# Side-chain chemistry at a binding site on a NifU domain

A binder at this site must cover exposed hydrophobic groups while accommodating the charged side chains around them, since burying an unpaired charge is costly. The target is the NifU N-terminal domain-containing protein of the NIF FeS cluster assembly system, from an unclassified Candidatus Pelagibacter. All structures and outcomes here are computed, with no experiment behind them.

Target: MIDAKIIKIALNAKYNKLLSDYDFEITKKNKTCGDLITIRLNNKKKTTLTYDAKSCFFTKAAAEILSKNISKYNLAQLKDLKDEIRSYFKSGNKKISKNLKPFEIILNKKYKMRKDCILLPISAVIEVLDVKR

Starting 70-residue minibinder: MSDVEVLAELLREEEGEEVARLIVEYARSQGKRRADDLVELLRFPIGKDDPEVERFARKFERRVRRARAQ

Folding the sequences together gives this model.
């Protein structure tokens, strides 16, 4: 069903709390399963990401992994990350790239049905950083 | 035998001791005790529409019915 490491990430999350000092906030909903996430991004000195997820363990785990690694990604890299995750679950032809490496624990073909859960926090950050809209 | 104890037993058999402990601990933290609520807990945080989760949920429901019949 689910790797214990994924459950531990979701339940022992350090960034699953909304910090009051932030530059951007968005709430995003997964229309398929009803998962809900609010993210807060502070982009002043060091990019920091915090979140509040009312969601499955896969969304919580993906959000935590993203938060721990957020300083490694600019907007273009986050868009690539999203596309690489989609491609991984669609065809399975790609090896685990440098971009995907932090997410390796949740990148297993048996989690194909959890793709949208995994993508939700990533999509939220992309949307909030795409501020010229 | 309580519904949570039935869940714990089945999880230990199918997923192992560590997953069983983590999921039971989570269920208790959410105040979920009855079979109907535990089934929803399995479907929501782990995976709605997952055939493996549904198969497990059906096994769990059958064991609860057997335990109550005794």
């Amino acid at each position: 069903m689910i790797d214990a490491k994924i459950i531990k990430i979701a339940l022992n999350a350090k960034y699953n709390k909304l910090l009051s000092d932030y530059d951007f906030e968005i709430t995003k909903k997964n229309k398929t399963c009803g998962d809900l996430i609010t993210i807060r991004l502070n982009n002043k000195k060091k990019t920091t990401l915090t979140y509040d997820a009312k969601s499955c363990f896969f969304t919580k785990a993906a959000a935590e992994i993203l938060s721990k690694n957020i300083s490694k990604y600019n907007l273009a890299q986050l868009k690539d990350l999203k596309d690489e995750i989609r491609s991984y679950f669609k065809s399975g032809n790609k090896k685990i790239s440098k971009n995907l490496k932090p997410f390796e624990i949740i990148l297993n073909k048996k989690y194909k049905m959890r793709k949208d859960c995994i993508l939700l926090p990533i999509s939220a950050v992309i949307e909030v950083l795409d501020v010229k809209r | 035998m309580s519904d949570v104890e039935v869940l714990a037993e089945l999880l230990r058999e199918e997923e192992g001791e560590e997953v069983a402990r983590l999921i039971v601990e989570y269920a208790r933290s959410q105040g979920k005790r009855r079979a109907d609520d535990l089934v929803e807990l399995l479907r929501f945080p782990i995976g709605k529409d997952d055939p493996e989760v549904e198969r497990f949920a059906r096994k769990f429901e059958r064991r609860v019915r057997r335990a109550r019949a005794q």

Each round alters the incumbent, the best design so far. Substitution positions always refer to the binder.

## 1. Position 46

The first substitution is I to M at position 46, where isoleucine packs against target M1 and F57 and its backbone hydrogen-bonds to target R114. The predicted hold on the target stays about as it was. Methionine retains only the M1 contact, and the starting design remains the incumbent.

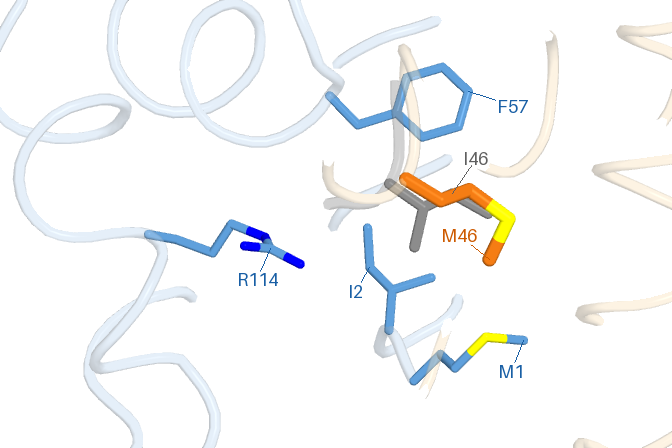
I to M at position 46 beside target M1, I2, F57 and R114, with the old side chain gray, the new orange and the target blue. These views use one predicted model apiece and draw its polar contacts as dashes; the text goes by what most predictions agree on, which may be fewer bonds.

## 2. Position 52

E to D at position 52 shortens a glutamate that touches target M1 and hydrogen-bonds to its backbone. Predicted affinity is essentially unchanged. Aspartate makes no steady contact, suggesting that this bond contributes little here, and it is not adopted.

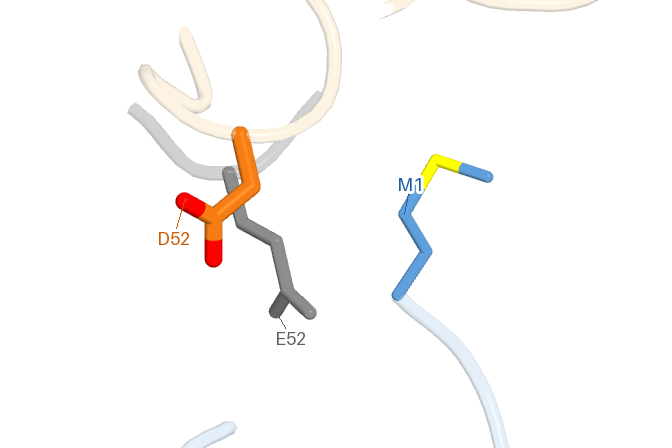
E to D at position 52, near target M1.

## 3. Positions 14 and 15

E to F at position 14 accompanies E to Y at position 15. The former glutamate has no stable partner; the latter touches target M1 and bonds to its backbone. The pair is a large winner for predicted binding and becomes the incumbent. Both rings meet M1, and the tyrosine also covers target A4 and I7 and hydrogen-bonds to the I2 backbone. Aromatics plausibly suit this nonpolar patch better than carboxylates, although their shares are not separated.

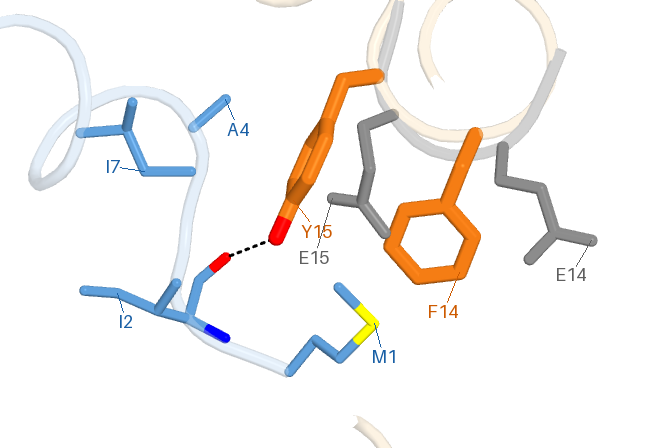
E to F at position 14 and E to Y at position 15, with target M1, I2, A4 and I7.

## 4. Position 26

Y to F at position 26 removes the hydroxyl from a ring resting on target L11 and F57. The modelled hold loosens, and tyrosine stays. Phenylalanine keeps both contacts, while binder K48 loses its backbone bond to target R114. The local packing does not explain the decline.

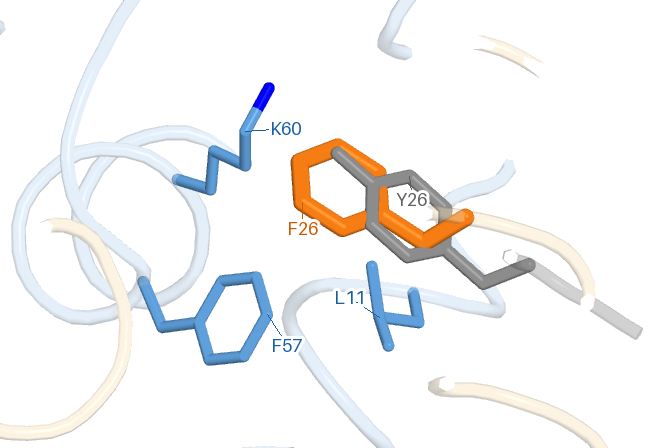
Y to F at position 26, with target L11, F57 and K60.

## 5. Position 22

L to K at position 22 replaces a leucine lying against target K8, L11 and N12. The prediction signals a large affinity loss. No reliable binding arrangement emerges, perhaps because a positive charge sits poorly between L11 and K8. Leucine is retained.

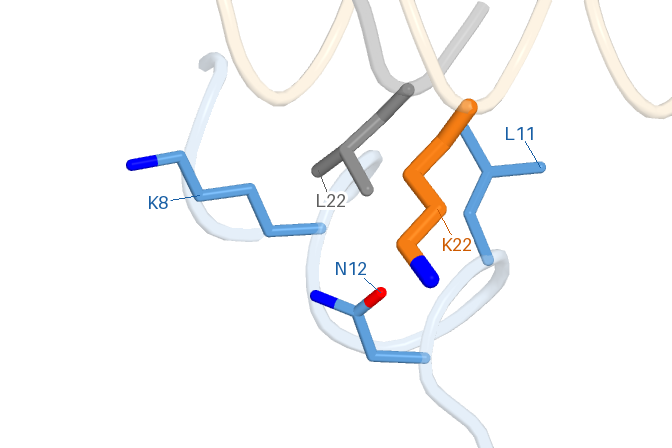
L to K at position 22, with target K8, L11 and N12.

## 6. Positions 15 and 44

Y to E at position 15 reverts the tyrosine spanning target M1, A4 and I7, while Y to F's converse, F to Y at position 44, alters a ring on target S55 and C56. The pair loses heavily in predicted binding and is discarded. The new tyrosine keeps its packing and hydrogen-bonds to target D35, but the glutamate touches only M1, and binder F14 leaves that residue. Uncovering the nonpolar patch is the likelier cause, though neither substitution is isolated.

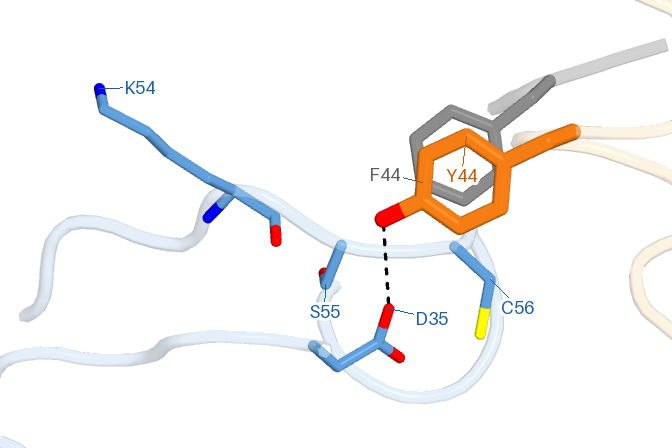
F to Y at position 44, with target D35, K54, S55 and C56.

## 7. Position 46

I to S at position 46 replaces an isoleucine that now packs on target F57 alone. The predicted grip weakens, so isoleucine stays. Serine only grazes target R114, and the backbone bonds from binder P45 to F57 and binder K48 to R114 disappear. Hydrophobic bulk here may steady the neighboring backbone.

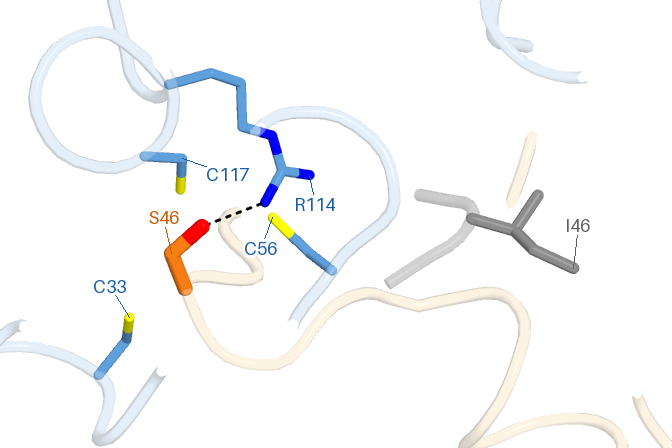
I to S at position 46, with target C33, C56, R114 and C117.

## 8. Position 15

Y to T at position 15 removes the ring that covers target M1, A4 and I7 and bonds to the I2 backbone. A large loss of affinity is predicted, and the substitution is rejected. The model cannot place the binder with confidence. Threonine keeps a hydroxyl but presumably lacks the reach and surface to serve this patch.

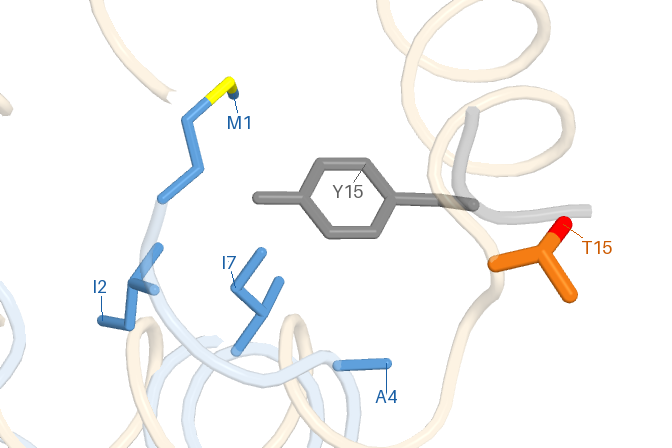
Y to T at position 15, with target M1, I2, A4 and I7.

## 9. Position 22

L to F at position 22 enlarges the side chain facing target K8, L11 and N12. It is a heavy loser for predicted binding, and leucine remains. Again no dependable complex forms. Hydrophobicity alone seems insufficient, and a rigid ring may fit poorly against this helix.

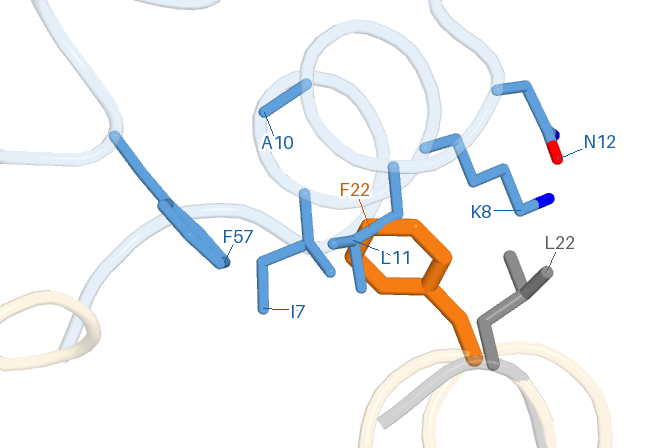
L to F at position 22, with target I7, K8, A10, L11, N12 and F57.

## 10. Positions 23 and 53

I to V at position 23 and V to M at position 53 change residues that contact target I7 and M1, respectively. The computed hold is looser, and neither is kept. Valine merely brushes I7 and target L11, methionine scarcely reaches M1, and binder I46 leaves target F57. Poorer packing at either position could be responsible.

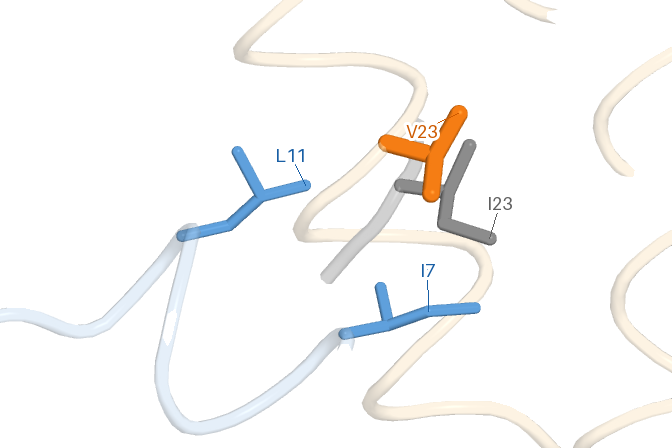
I to V at position 23, with target I7 and L11.

## 11. Position 18

E to I at position 18 replaces a glutamate salt-bridged to target K8. The prediction points to lower affinity, so glutamate stays. Isoleucine hardly contacts the lysine, and the lost charge pairing is the probable cost.

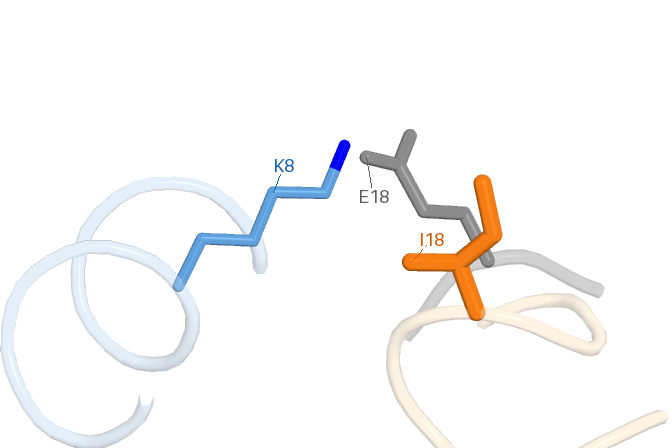
E to I at position 18, near target K8.

## 12. Positions 15 and 46

Y to F at position 15 removes the hydroxyl from the tyrosine bonded to the target I2 backbone; I to V at position 46 trims the residue on target F57. The combination loses in predicted binding and is dropped. Phenylalanine keeps target M1 and I7 but loses A4 and the I2 bond, while valine still meets F57. The hydroxyl may matter, though valine could share the blame.

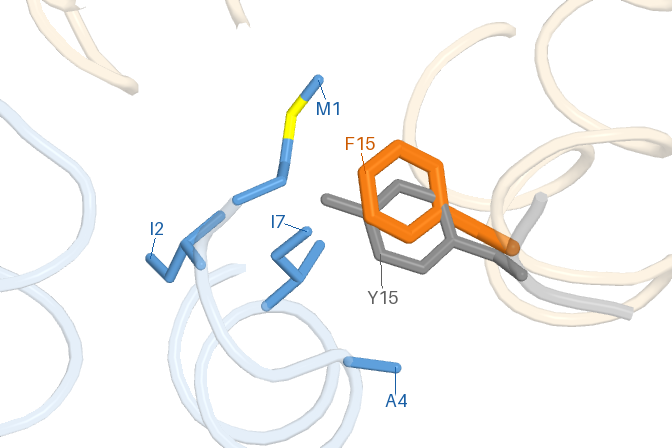
Y to F at position 15, with target M1, I2, A4 and I7.

## 13. Positions 22 and 50

L to T at position 22 shrinks the residue on target K8, L11 and N12, and D to I at position 50 replaces a loop aspartate that skims target M1, I2 and R114. The predicted hold is far looser, leaving the incumbent in place. No credible placement results. Earlier rounds make the loss of leucine suspect, but the isoleucine's effect is unknown.

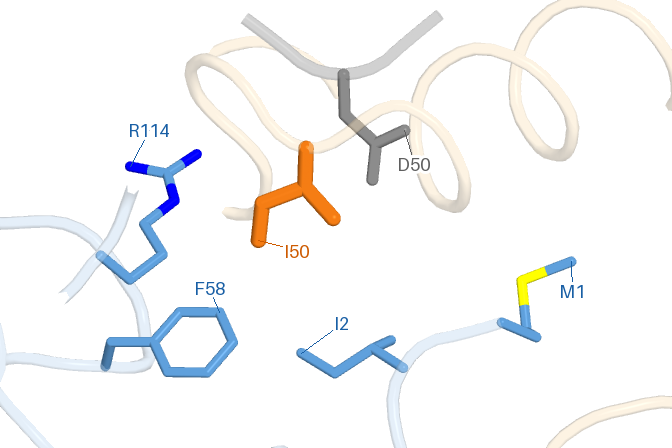
D to I at position 50, with target M1, I2, F58 and R114.

## 14. Positions 18 and 53

E to M at position 18 removes the partner of target K8, and V to I at position 53 enlarges a residue on target M1. Predicted affinity falls sharply, and both are discarded. Methionine only grazes target A4, while isoleucine keeps M1. Binder F14 loses M1, and binder Y15 loses A4 and its bond to target I2, so the disturbance appears to extend beyond the salt bridge.

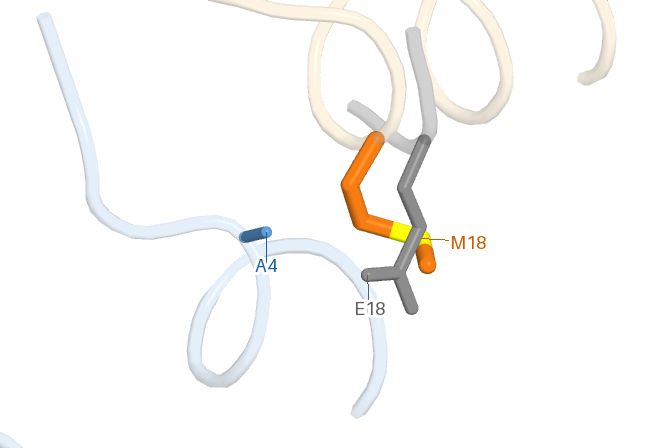
E to M at position 18, near target A4.

## 15. Positions 45 and 48

P to E at position 45 comes with K to R at position 48. The proline touches target C56 and F57, bonding backbone to backbone with F57. The lysine contacts target C33, C56, R114 and C117, salt-bridges to D35 and bonds through its backbone to R114.

The pair is a winner for predicted binding and becomes the incumbent. Glutamate keeps the F57 packing and backbone pairing, adds a hydrogen bond to that backbone and salt-bridges to target K60, which binder Y26 now also engages. Arginine merely brushes R114. The network around K60 may explain the gain, but neither substitution is tested alone.

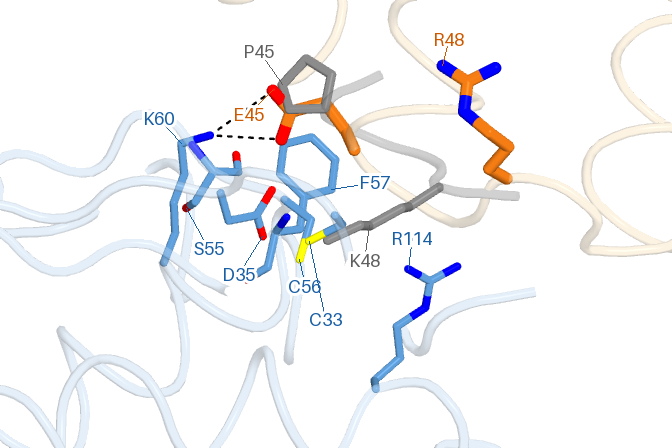
P to E at position 45 and K to R at position 48, with target C33, D35, S55, C56, F57, K60 and R114.

## 16. Position 46

I to M at position 46 recurs, with isoleucine now touching target M1, I2 and F57. The predicted hold tightens, and methionine is carried forward. It keeps those partners, and binder R48 gains a backbone bond to target R114. Since the same substitution was neutral in round 1, its flexibility may help only in the altered surroundings.

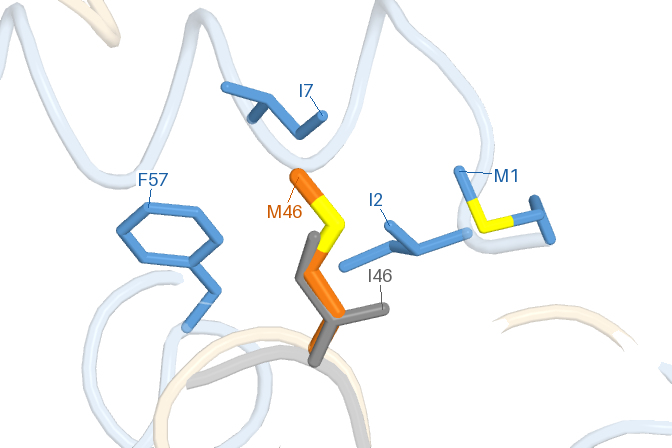
I to M at position 46, with target M1, I2, I7 and F57.

## 17. Position 22

L to H at position 22 puts a polar ring in place of the leucine on target K8, L11 and N12. An affinity loss is predicted, so leucine stays. Histidine touches L11 and N12 and hydrogen-bonds to N12, but leaves K8. The bond apparently cannot replace leucine's fit.

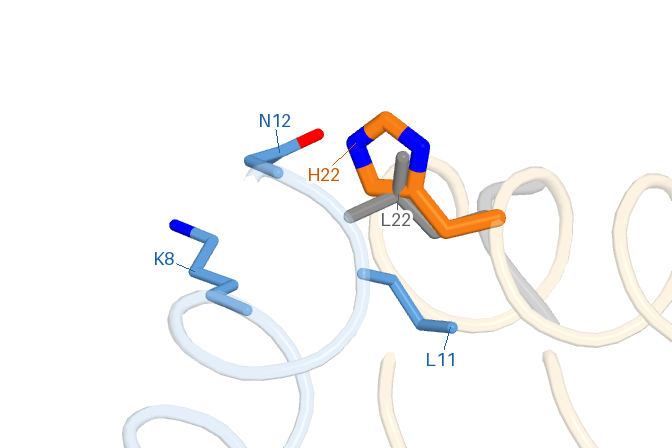
L to H at position 22, with target K8, L11 and N12.

## 18. Positions 45 and 56

E to N at position 45 neutralizes the glutamate engaging target F57 and K60, while F to R at position 56 replaces a ring on target M1. The pair loses heavily in predicted binding and is rejected. Asparagine contacts target C56, F57 and R114 but lacks the salt bridge and the backbone pairing with F57. Arginine finds no stable partner, and binder E52 loses its bond to M1. Either substitution could account for the decline.

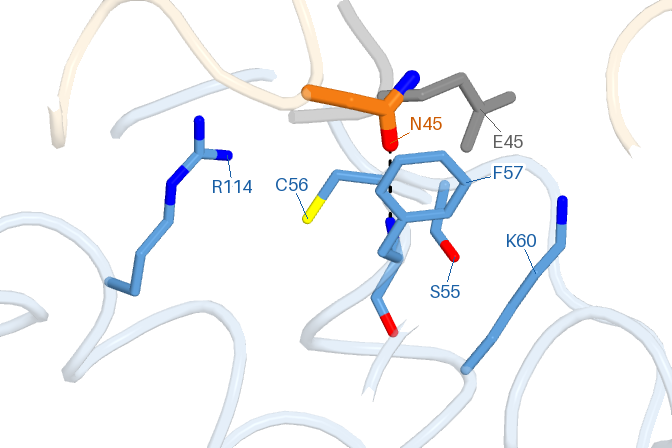
E to N at position 45, with target S55, C56, F57, K60 and R114.

## What the target asks of a binder

The best design is that of round 16, carrying the substitutions to F14, Y15, E45, M46 and R48. Its interface is confidently modelled, and its predicted binding far exceeds the start's.

Final design: MSDVEVLAELLREFYGEEVARLIVEYARSQGKRRADDLVELLRFEMGRDDPEVERFARKFERRVRRARAQ

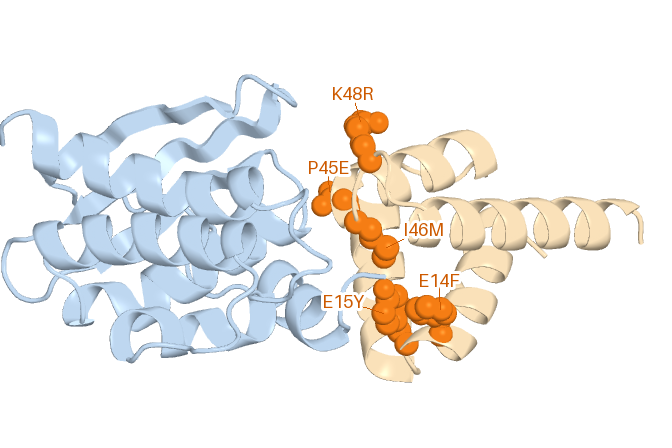
The final complex, with the target pale blue, the binder pale orange and side chains differing from the start as orange spheres.

The predictions favor a hydrophobic cover over the target's N-terminus. Binder Y15 supplies a broad ring and a bond to the target I2 backbone, while binder F14, M46, V53 and F56 surround target M1. Along the target's first helix, they favor binder L22 and Y26, supported by V19 and I23. Acidic side chains suit positions 18 and 45, opposite target K8 and K60, although the evidence for 45 comes from paired substitutions.

The predictions disfavor small polar residues at 15 or 46, removal of the hydroxyl at 26, loss of either salt bridge and every tested replacement of leucine at 22. New hydrogen bonds do not appear to compensate for lost packing.